# Fitting an antibody to a loop and two helices of ClpS

The antibody Fv covered a loop and two neighboring helical stretches on the ATP-dependent Clp protease adapter protein ClpS from Actinomycetota. All structures and binding outcomes described here were computed predictions, with no affinity measurements behind them.

Target sequence: MASVKPLRRSSTKSDVASETTVVTQRPWHVVVWNDPVTPMKVVVVVFKKVFGYSNNKCTQLMLSVHHDGRAVVWSGQRERAESYCVKLQVAGLQSTVEQDS

Starting antibody: VH: EVTLKESGPALVKPTQTLTLTCTFSGFSLSTSSGHAGWIRQPPGKALEWLANIYWNDIKVYNPSLKNRLTISKDTSKNQVVLTMTNMDPVDTATYYCARDFMRFFDVWGQGTMVTVSS VL: DIQMTQSPSSLSASVGDRVTITCLASEDIFRFVAWYQQKPGKAPKLLIYAADKLQSGVPSRFSGSGSGTDYTLTISSLQPEDFATYYCQQADSFPLTFGGGTKVEIK

Residues are numbered sequentially along each chain. Antibody residues are marked heavy-chain or light-chain, and the rest belong to ClpS.

The target's loop ran from Asn34 to Pro39 and led into a helix bearing Met40, Lys41 and Val44. The other helical stretch presented Thr59, Met62, Leu63, His66 and His67. The heavy chain met mainly the loop and the histidines, while the light chain gathered around Met40 and Lys41. Each mutant was built from and compared with the reference, meaning the best design up to that point.

## 1. Light-chain Phe32Lys

With light-chain Phe32Lys, predicted binding deteriorated versus the reference. The CDR-L1 phenylalanine had rested against Met40, Met62 and Leu63, and the mutant could not be placed reliably. A charge probably suited this greasy patch poorly, and phenylalanine stayed.

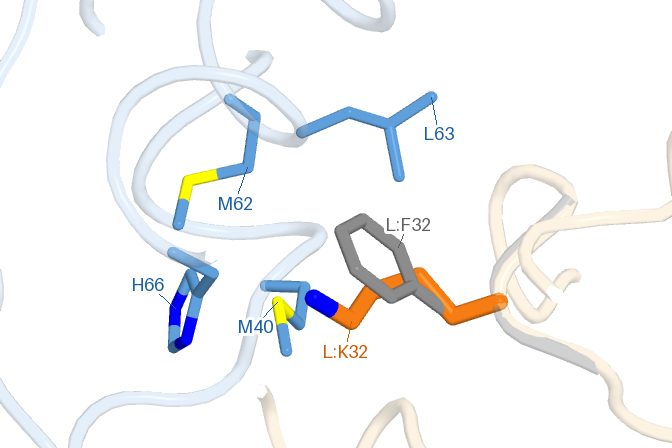
Light-chain Phe32Lys overlaid on the reference complex, with the old side chain gray, the new one orange, and target Met40, Met62, Leu63 and His66 blue. Each close-up shows one of several predicted models, with close polar atoms joined by dashes; only those that persist from model to model count as bonds in the text.

## 2. Heavy-chain Tyr54Ile and light-chain Asp92Glu

Heavy-chain Tyr54Ile with light-chain Asp92Glu was unfavorable for predicted binding. The CDR-H2 tyrosine had touched Pro36, while the CDR-L3 aspartate had hydrogen-bonded to the backbone of Met40 and Lys41 and formed a salt bridge with Lys41. No dependable complex emerged. Glutamate's extra length may have spoiled that geometry, though either swap could have been responsible.

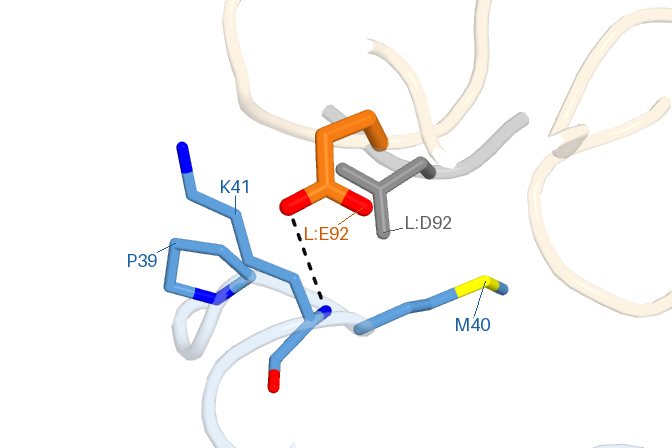
Light-chain Asp92Glu beside target Pro39, Met40 and Lys41.

## 3. Light-chain Asp28Phe and Phe30Val

Carrying light-chain Asp28Phe and Phe30Val, the antibody was predicted to bind better and became the reference. Light-chain position 28 kept its hydrogen bond to Lys41, made through its backbone. Light-chain Val30 retained Lys41 and Val44 and added Met40, Thr59 and Met62.

Elsewhere, light-chain Phe32 reached His66 and light-chain Asp92 settled against Met40, while heavy-chain Met102 lost Leu63. The smaller valine perhaps let CDR-L1 sit closer, but neither swap was tested alone.

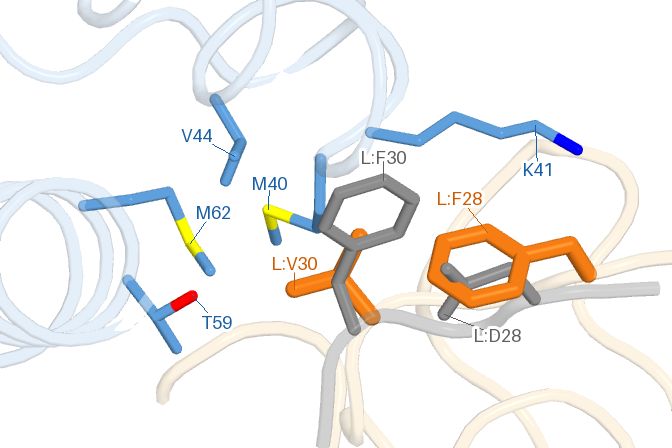
Light-chain Asp28Phe and Phe30Val with target Met40, Lys41, Val44, Thr59 and Met62.

## 4. Light-chain Phe32Gln and Ser93Tyr

The verdict on light-chain Phe32Gln plus Ser93Tyr was far poorer predicted binding. The phenylalanine had covered Met40, Met62, Leu63 and His66, and the serine had only grazed Pro39 and Lys41. The mutant's placement was uncertain. Lost hydrophobic contact, crowding by tyrosine, or both may have contributed.

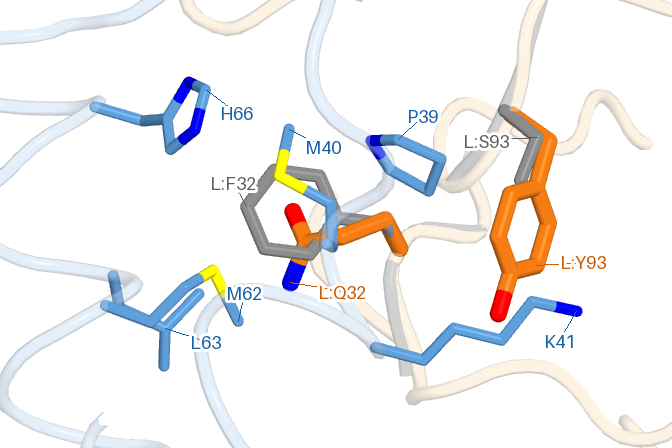
Light-chain Phe32Gln and Ser93Tyr overlaid on the reference complex near target Pro39, Met40, Lys41, Met62, Leu63 and His66.

## 5. Light-chain Phe32Leu

In the modelled complex, the light-chain Phe32Leu mutant bound more favorably and became the reference. Leucine kept Met40, Met62 and His66 but released Leu63. His66 gained a hydrogen bond with the backbone of heavy-chain Met102 and contact with heavy-chain Arg103, while light-chain Val30 left Val44 and light-chain Asp92 stopped packing against Met40. A smaller side chain that remained hydrophobic apparently fitted better.

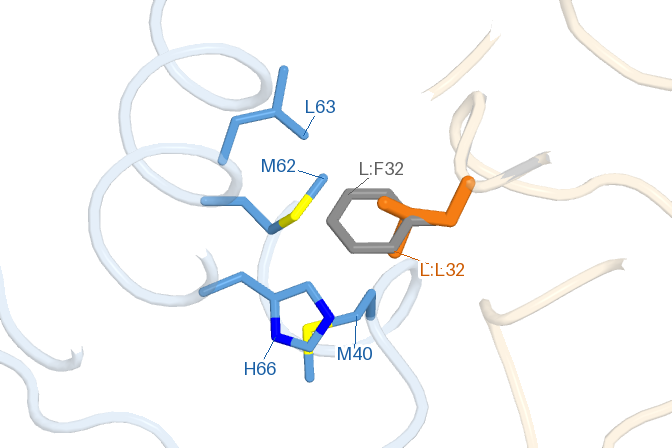
Light-chain Phe32Leu among target Met40, Met62, Leu63 and His66.

## 6. Heavy-chain Phe101Arg and Arg103Lys

Heavy-chain Phe101Arg and Arg103Lys together severely undermined the predicted interaction. In CDR-H3, the phenylalanine had leaned on His67. The arginine had hydrogen-bonded to the backbone of Asp35, Pro36 and Thr38 while touching Val37 and His66. No convincing arrangement was found. Lysine lacks arginine's broad, flat array of hydrogen-bond donors, which may have mattered, as may the missing ring.

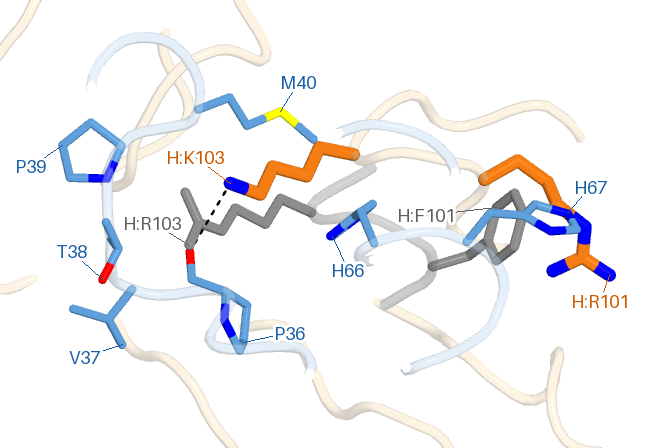
Heavy-chain Phe101Arg and Arg103Lys with target Pro36 through Met40, His66 and His67.

## 7. Heavy-chain Phe101Tyr

With heavy-chain Phe101Tyr, predicted binding deteriorated sharply. The swap added only a hydroxyl to the ring that had met His67, yet the antibody could no longer be positioned with confidence. That contact alone did not explain so large a loss.

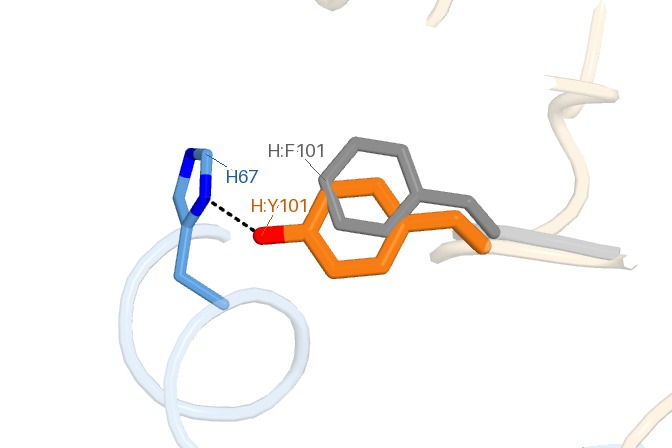
Heavy-chain Phe101Tyr next to target His67.

## 8. Heavy-chain Tyr54Phe and light-chain Leu32Val

Heavy-chain Tyr54Phe with light-chain Leu32Val was highly favorable for predicted binding, and both entered the reference. The ring still lay on Pro36, while valine kept Met40 and gave up Met62 and His66. Heavy-chain Val60 gained Val37, heavy-chain Met102 recovered Leu63, and light-chain Val30 traded Met62 for Val44. His66 lost its hydrogen bond to heavy-chain Met102 and its contact with heavy-chain Arg103. The interface seemed to have resettled broadly, and neither swap could take sole credit.

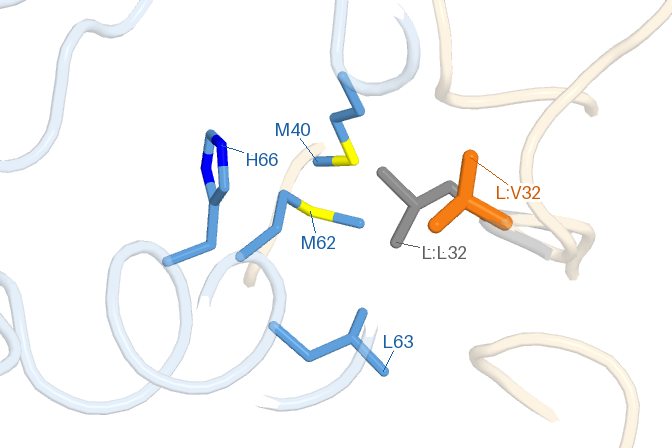
Light-chain Leu32Val with target Met40, Met62, Leu63 and His66.

## 9. Heavy-chain Met102Ile and light-chain Val32Leu

Carrying heavy-chain Met102Ile and light-chain Val32Leu, the antibody was predicted to bind far worse than the reference. Isoleucine held His66 and His67 but lost Leu63, while leucine added Met62 to Met40. Methionine's flexible reach may have been missed, or the larger light-chain residue may have disturbed the fit.

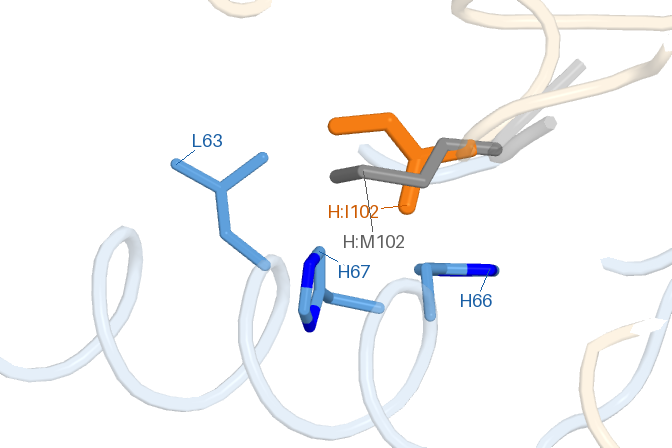
Heavy-chain Met102Ile beside target Leu63, His66 and His67.

## 10. Heavy-chain Phe54Leu

The result of heavy-chain Phe54Leu was poorer predicted binding. Leucine still touched Pro36, but heavy-chain Arg103 lost Val37. Aromatic faces pair well with proline rings, so leucine probably offered a less suitable surface even though the contact survived.

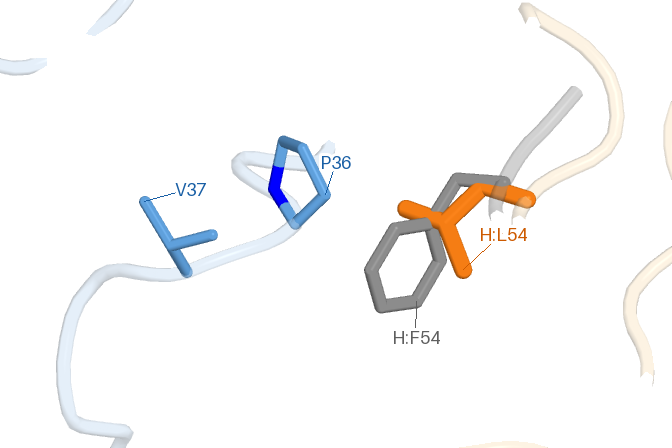
Heavy-chain Phe54Leu near target Pro36 and Val37.

## 11. Heavy-chain Trp55Glu and light-chain Asp92Gly

In the calculations, the mutant with heavy-chain Trp55Glu and light-chain Asp92Gly bound far less favorably than the reference. Tryptophan had covered Asn34 and Pro36, and aspartate had engaged both the Met40–Lys41 backbone and the Lys41 charge. No trustworthy complex resulted. Removing either the broad ring or the carboxylate could plausibly have been costly.

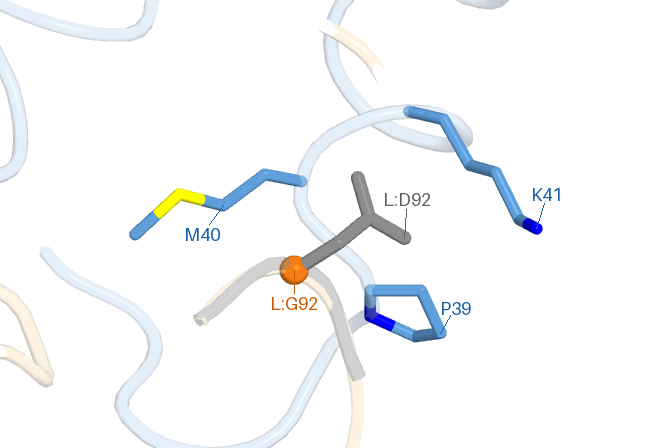
Light-chain Asp92Gly overlaid on the reference complex by target Pro39, Met40 and Lys41.

## 12. Heavy-chain Val60Ile and light-chain Asp92Gln

Owing to heavy-chain Val60Ile and light-chain Asp92Gln, the predicted interaction was badly undermined. Valine had touched Val37, and aspartate had paired with Lys41. The new contacts could not be established. Neutral glutamine cannot form a salt bridge, which was a plausible cause, although isoleucine's added bulk could not be excluded.

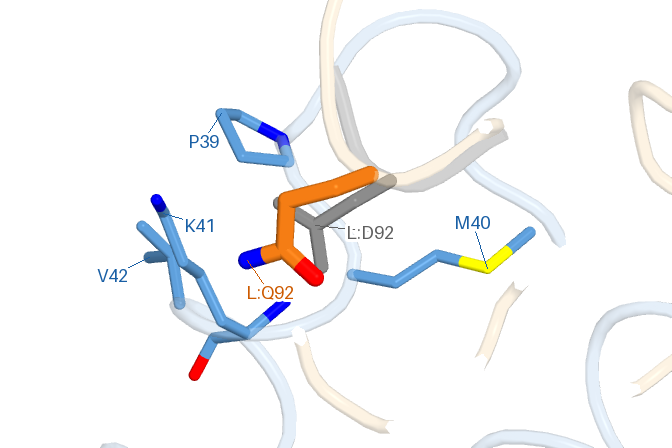
Light-chain Asp92Gln overlaid on the reference complex alongside target Pro39 through Val42.

## 13. Heavy-chain Arg103Val and light-chain Val30Trp

With heavy-chain Arg103Val and light-chain Val30Trp, predicted binding fell steeply. Arginine had bonded to the target loop's backbone, and the light-chain valine had nestled against Met40, Lys41 and Val44. The mutant had no well-defined placement. One swap removed hydrogen-bond donors and the other may have caused crowding, but their effects could not be separated.

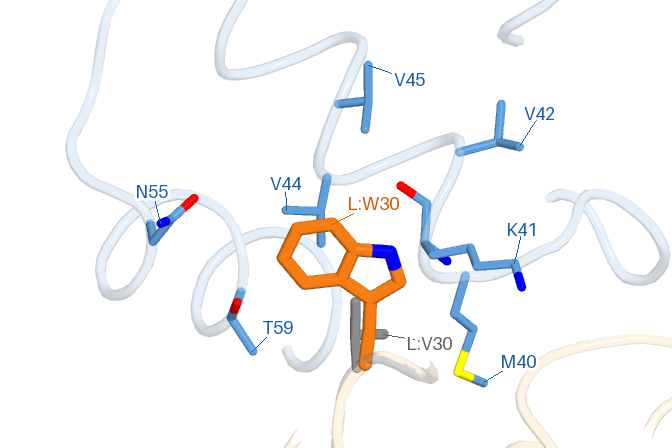
Light-chain Val30Trp overlaid on the reference complex, with target residues including Met40, Lys41, Val44 and Thr59.

## 14. Heavy-chain Arg103Asn

Heavy-chain Arg103Asn was strongly unfavorable for predicted binding. Asparagine kept Met40 but lost Val37 and the hydrogen bonds to Asp35, Pro36 and Thr38. Heavy-chain Val60 also lost Val37. This lone swap suggested that polarity was not enough, and that spanning the loop's carbonyls took arginine's length and multiple donors.

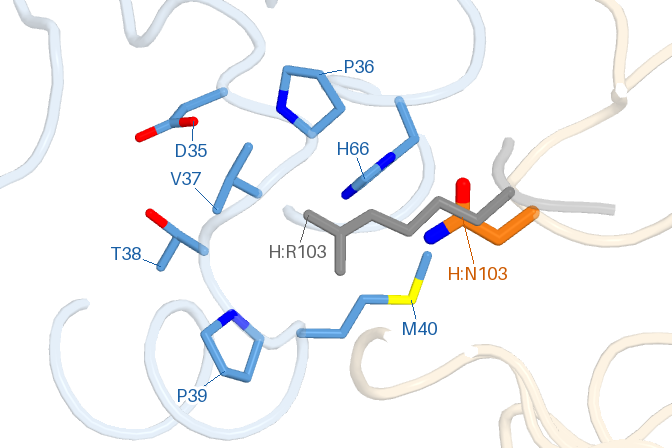
Heavy-chain Arg103Asn with target Asp35 through Met40 and His66.

## 15. Light-chain Ser93Phe and Phe94Met

Carrying light-chain Ser93Phe and Phe94Met, the antibody was expected to bind much worse than the reference. Serine had sat against Pro39 and phenylalanine against Val37, and the mutant's orientation remained unresolved. CDR-L3 may have needed a small residue at the first position, a ring at the second, or both.

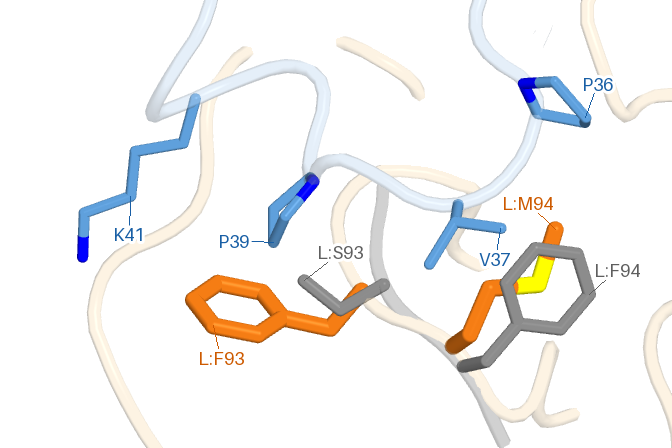
Light-chain Ser93Phe and Phe94Met near target Pro36, Val37, Pro39 and Lys41.

## 16. Heavy-chain Met102Tyr and light-chain Val32Phe

The upshot of heavy-chain Met102Tyr with light-chain Val32Phe was much poorer computed binding. Tyrosine preserved contact with Leu63, His66 and His67, and phenylalanine added Met62 and Leu63 to Met40. However, heavy-chain Phe101 lost His67. The bulkier pair perhaps propped the surfaces apart, even while touching more of the target.

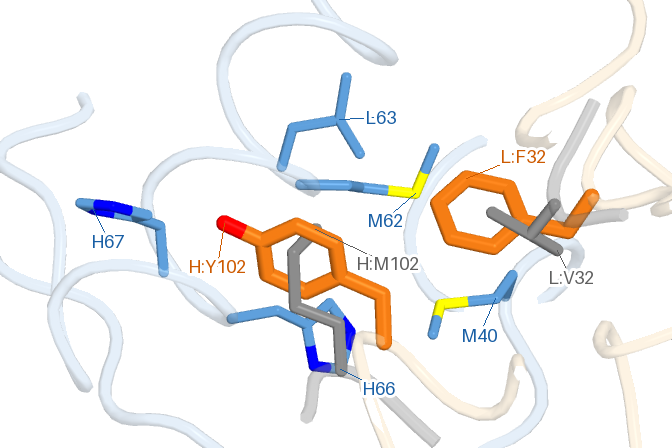
Heavy-chain Met102Tyr and light-chain Val32Phe with target Met40, Met62, Leu63, His66 and His67.

## 17. Light-chain Phe94Glu

When modelled with ClpS, the light-chain Phe94Glu mutant bound far less favorably than the reference. The ring had covered Val37, and no reliable arrangement was found without it. A carboxylate is costly to remove from water, and the nonpolar valine probably offered nothing in return.

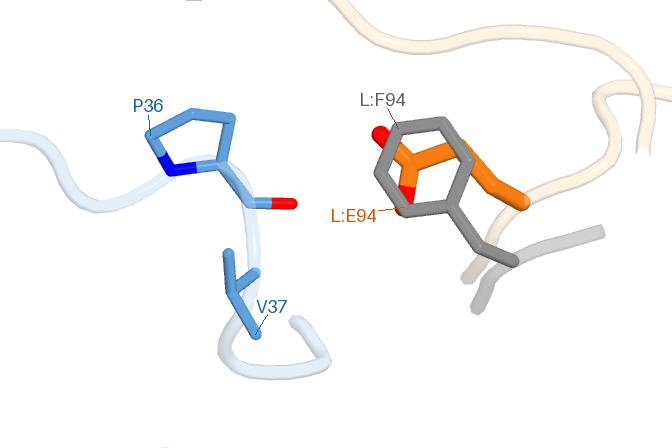
Light-chain Phe94Glu beside target Pro36 and Val37.

## 18. Light-chain Asp92Glu and Ser93Trp

Light-chain Asp92Glu and Ser93Trp together greatly weakened the predicted interaction. Aspartate had held Met40 and Lys41, with serine next to Pro39. The mutant's contacts were too uncertain to interpret. Keeping the charge did not suffice, perhaps because glutamate was too long or tryptophan too large.

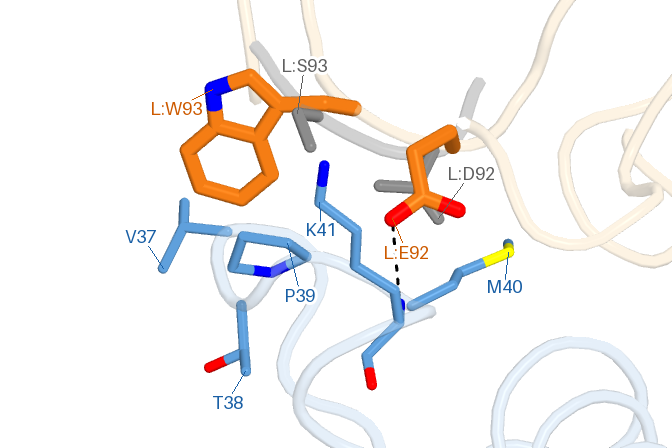
Light-chain Asp92Glu and Ser93Trp along target Val37 through Lys41.

## What ClpS wanted from a binder

Mutant 8 was the best design, with a confidently modelled interface and far better predicted binding than the start. It carried heavy-chain Tyr54Phe and light-chain Asp28Phe, Phe30Val and Phe32Val, the last reached by way of leucine.

Final antibody: VH: EVTLKESGPALVKPTQTLTLTCTFSGFSLSTSSGHAGWIRQPPGKALEWLANIFWNDIKVYNPSLKNRLTISKDTSKNQVVLTMTNMDPVDTATYYCARDFMRFFDVWGQGTMVTVSS VL: DIQMTQSPSSLSASVGDRVTITCLASEFIVRVVAWYQQKPGKAPKLLIYAADKLQSGVPSRFSGSGSGTDYTLTISSLQPEDFATYYCQQADSFPLTFGGGTKVEIK

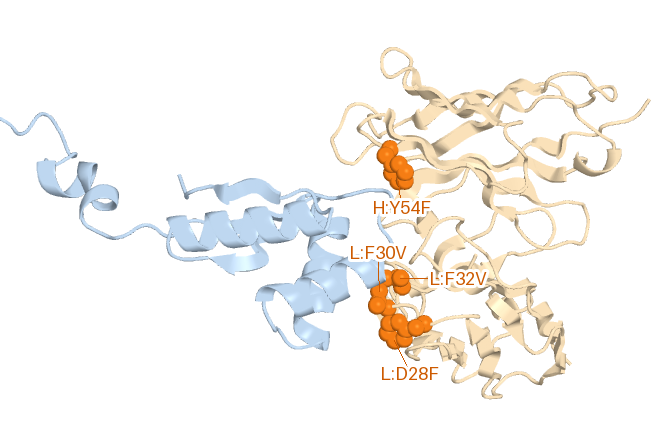
The final complex, with ClpS pale blue, the antibody pale orange, and side chains that differ from the start as orange spheres.

The predictions favored two polar anchors surrounded by hydrophobic contact. Heavy-chain Arg103 gripped the backbone of the target loop, and light-chain Asp92 engaged Met40 and Lys41, with light-chain Glu27 also pairing with that lysine. Every mutant that altered an anchor fared worse, although only the arginine was tested alone.

Along the loop, the predictions favored aromatic rings, with heavy-chain Phe54 on Pro36 and light-chain Phe94 on Val37. Against the helices, they favored heavy-chain Phe101 at His67 and compact hydrophobic residues at light-chain positions 30 and 32. Support for valine at those two positions came only from paired swaps, as did support for keeping the broad heavy-chain Trp55, flexible heavy-chain Met102 and small light-chain Ser93.

The predictions argued against charge facing Val37 or the Met40–Met62 patch, a hydroxyl on heavy-chain Phe101, and a shorter replacement for heavy-chain Arg103. More tentatively, they disfavored bulky rings at light-chain positions 30, 32 and 93.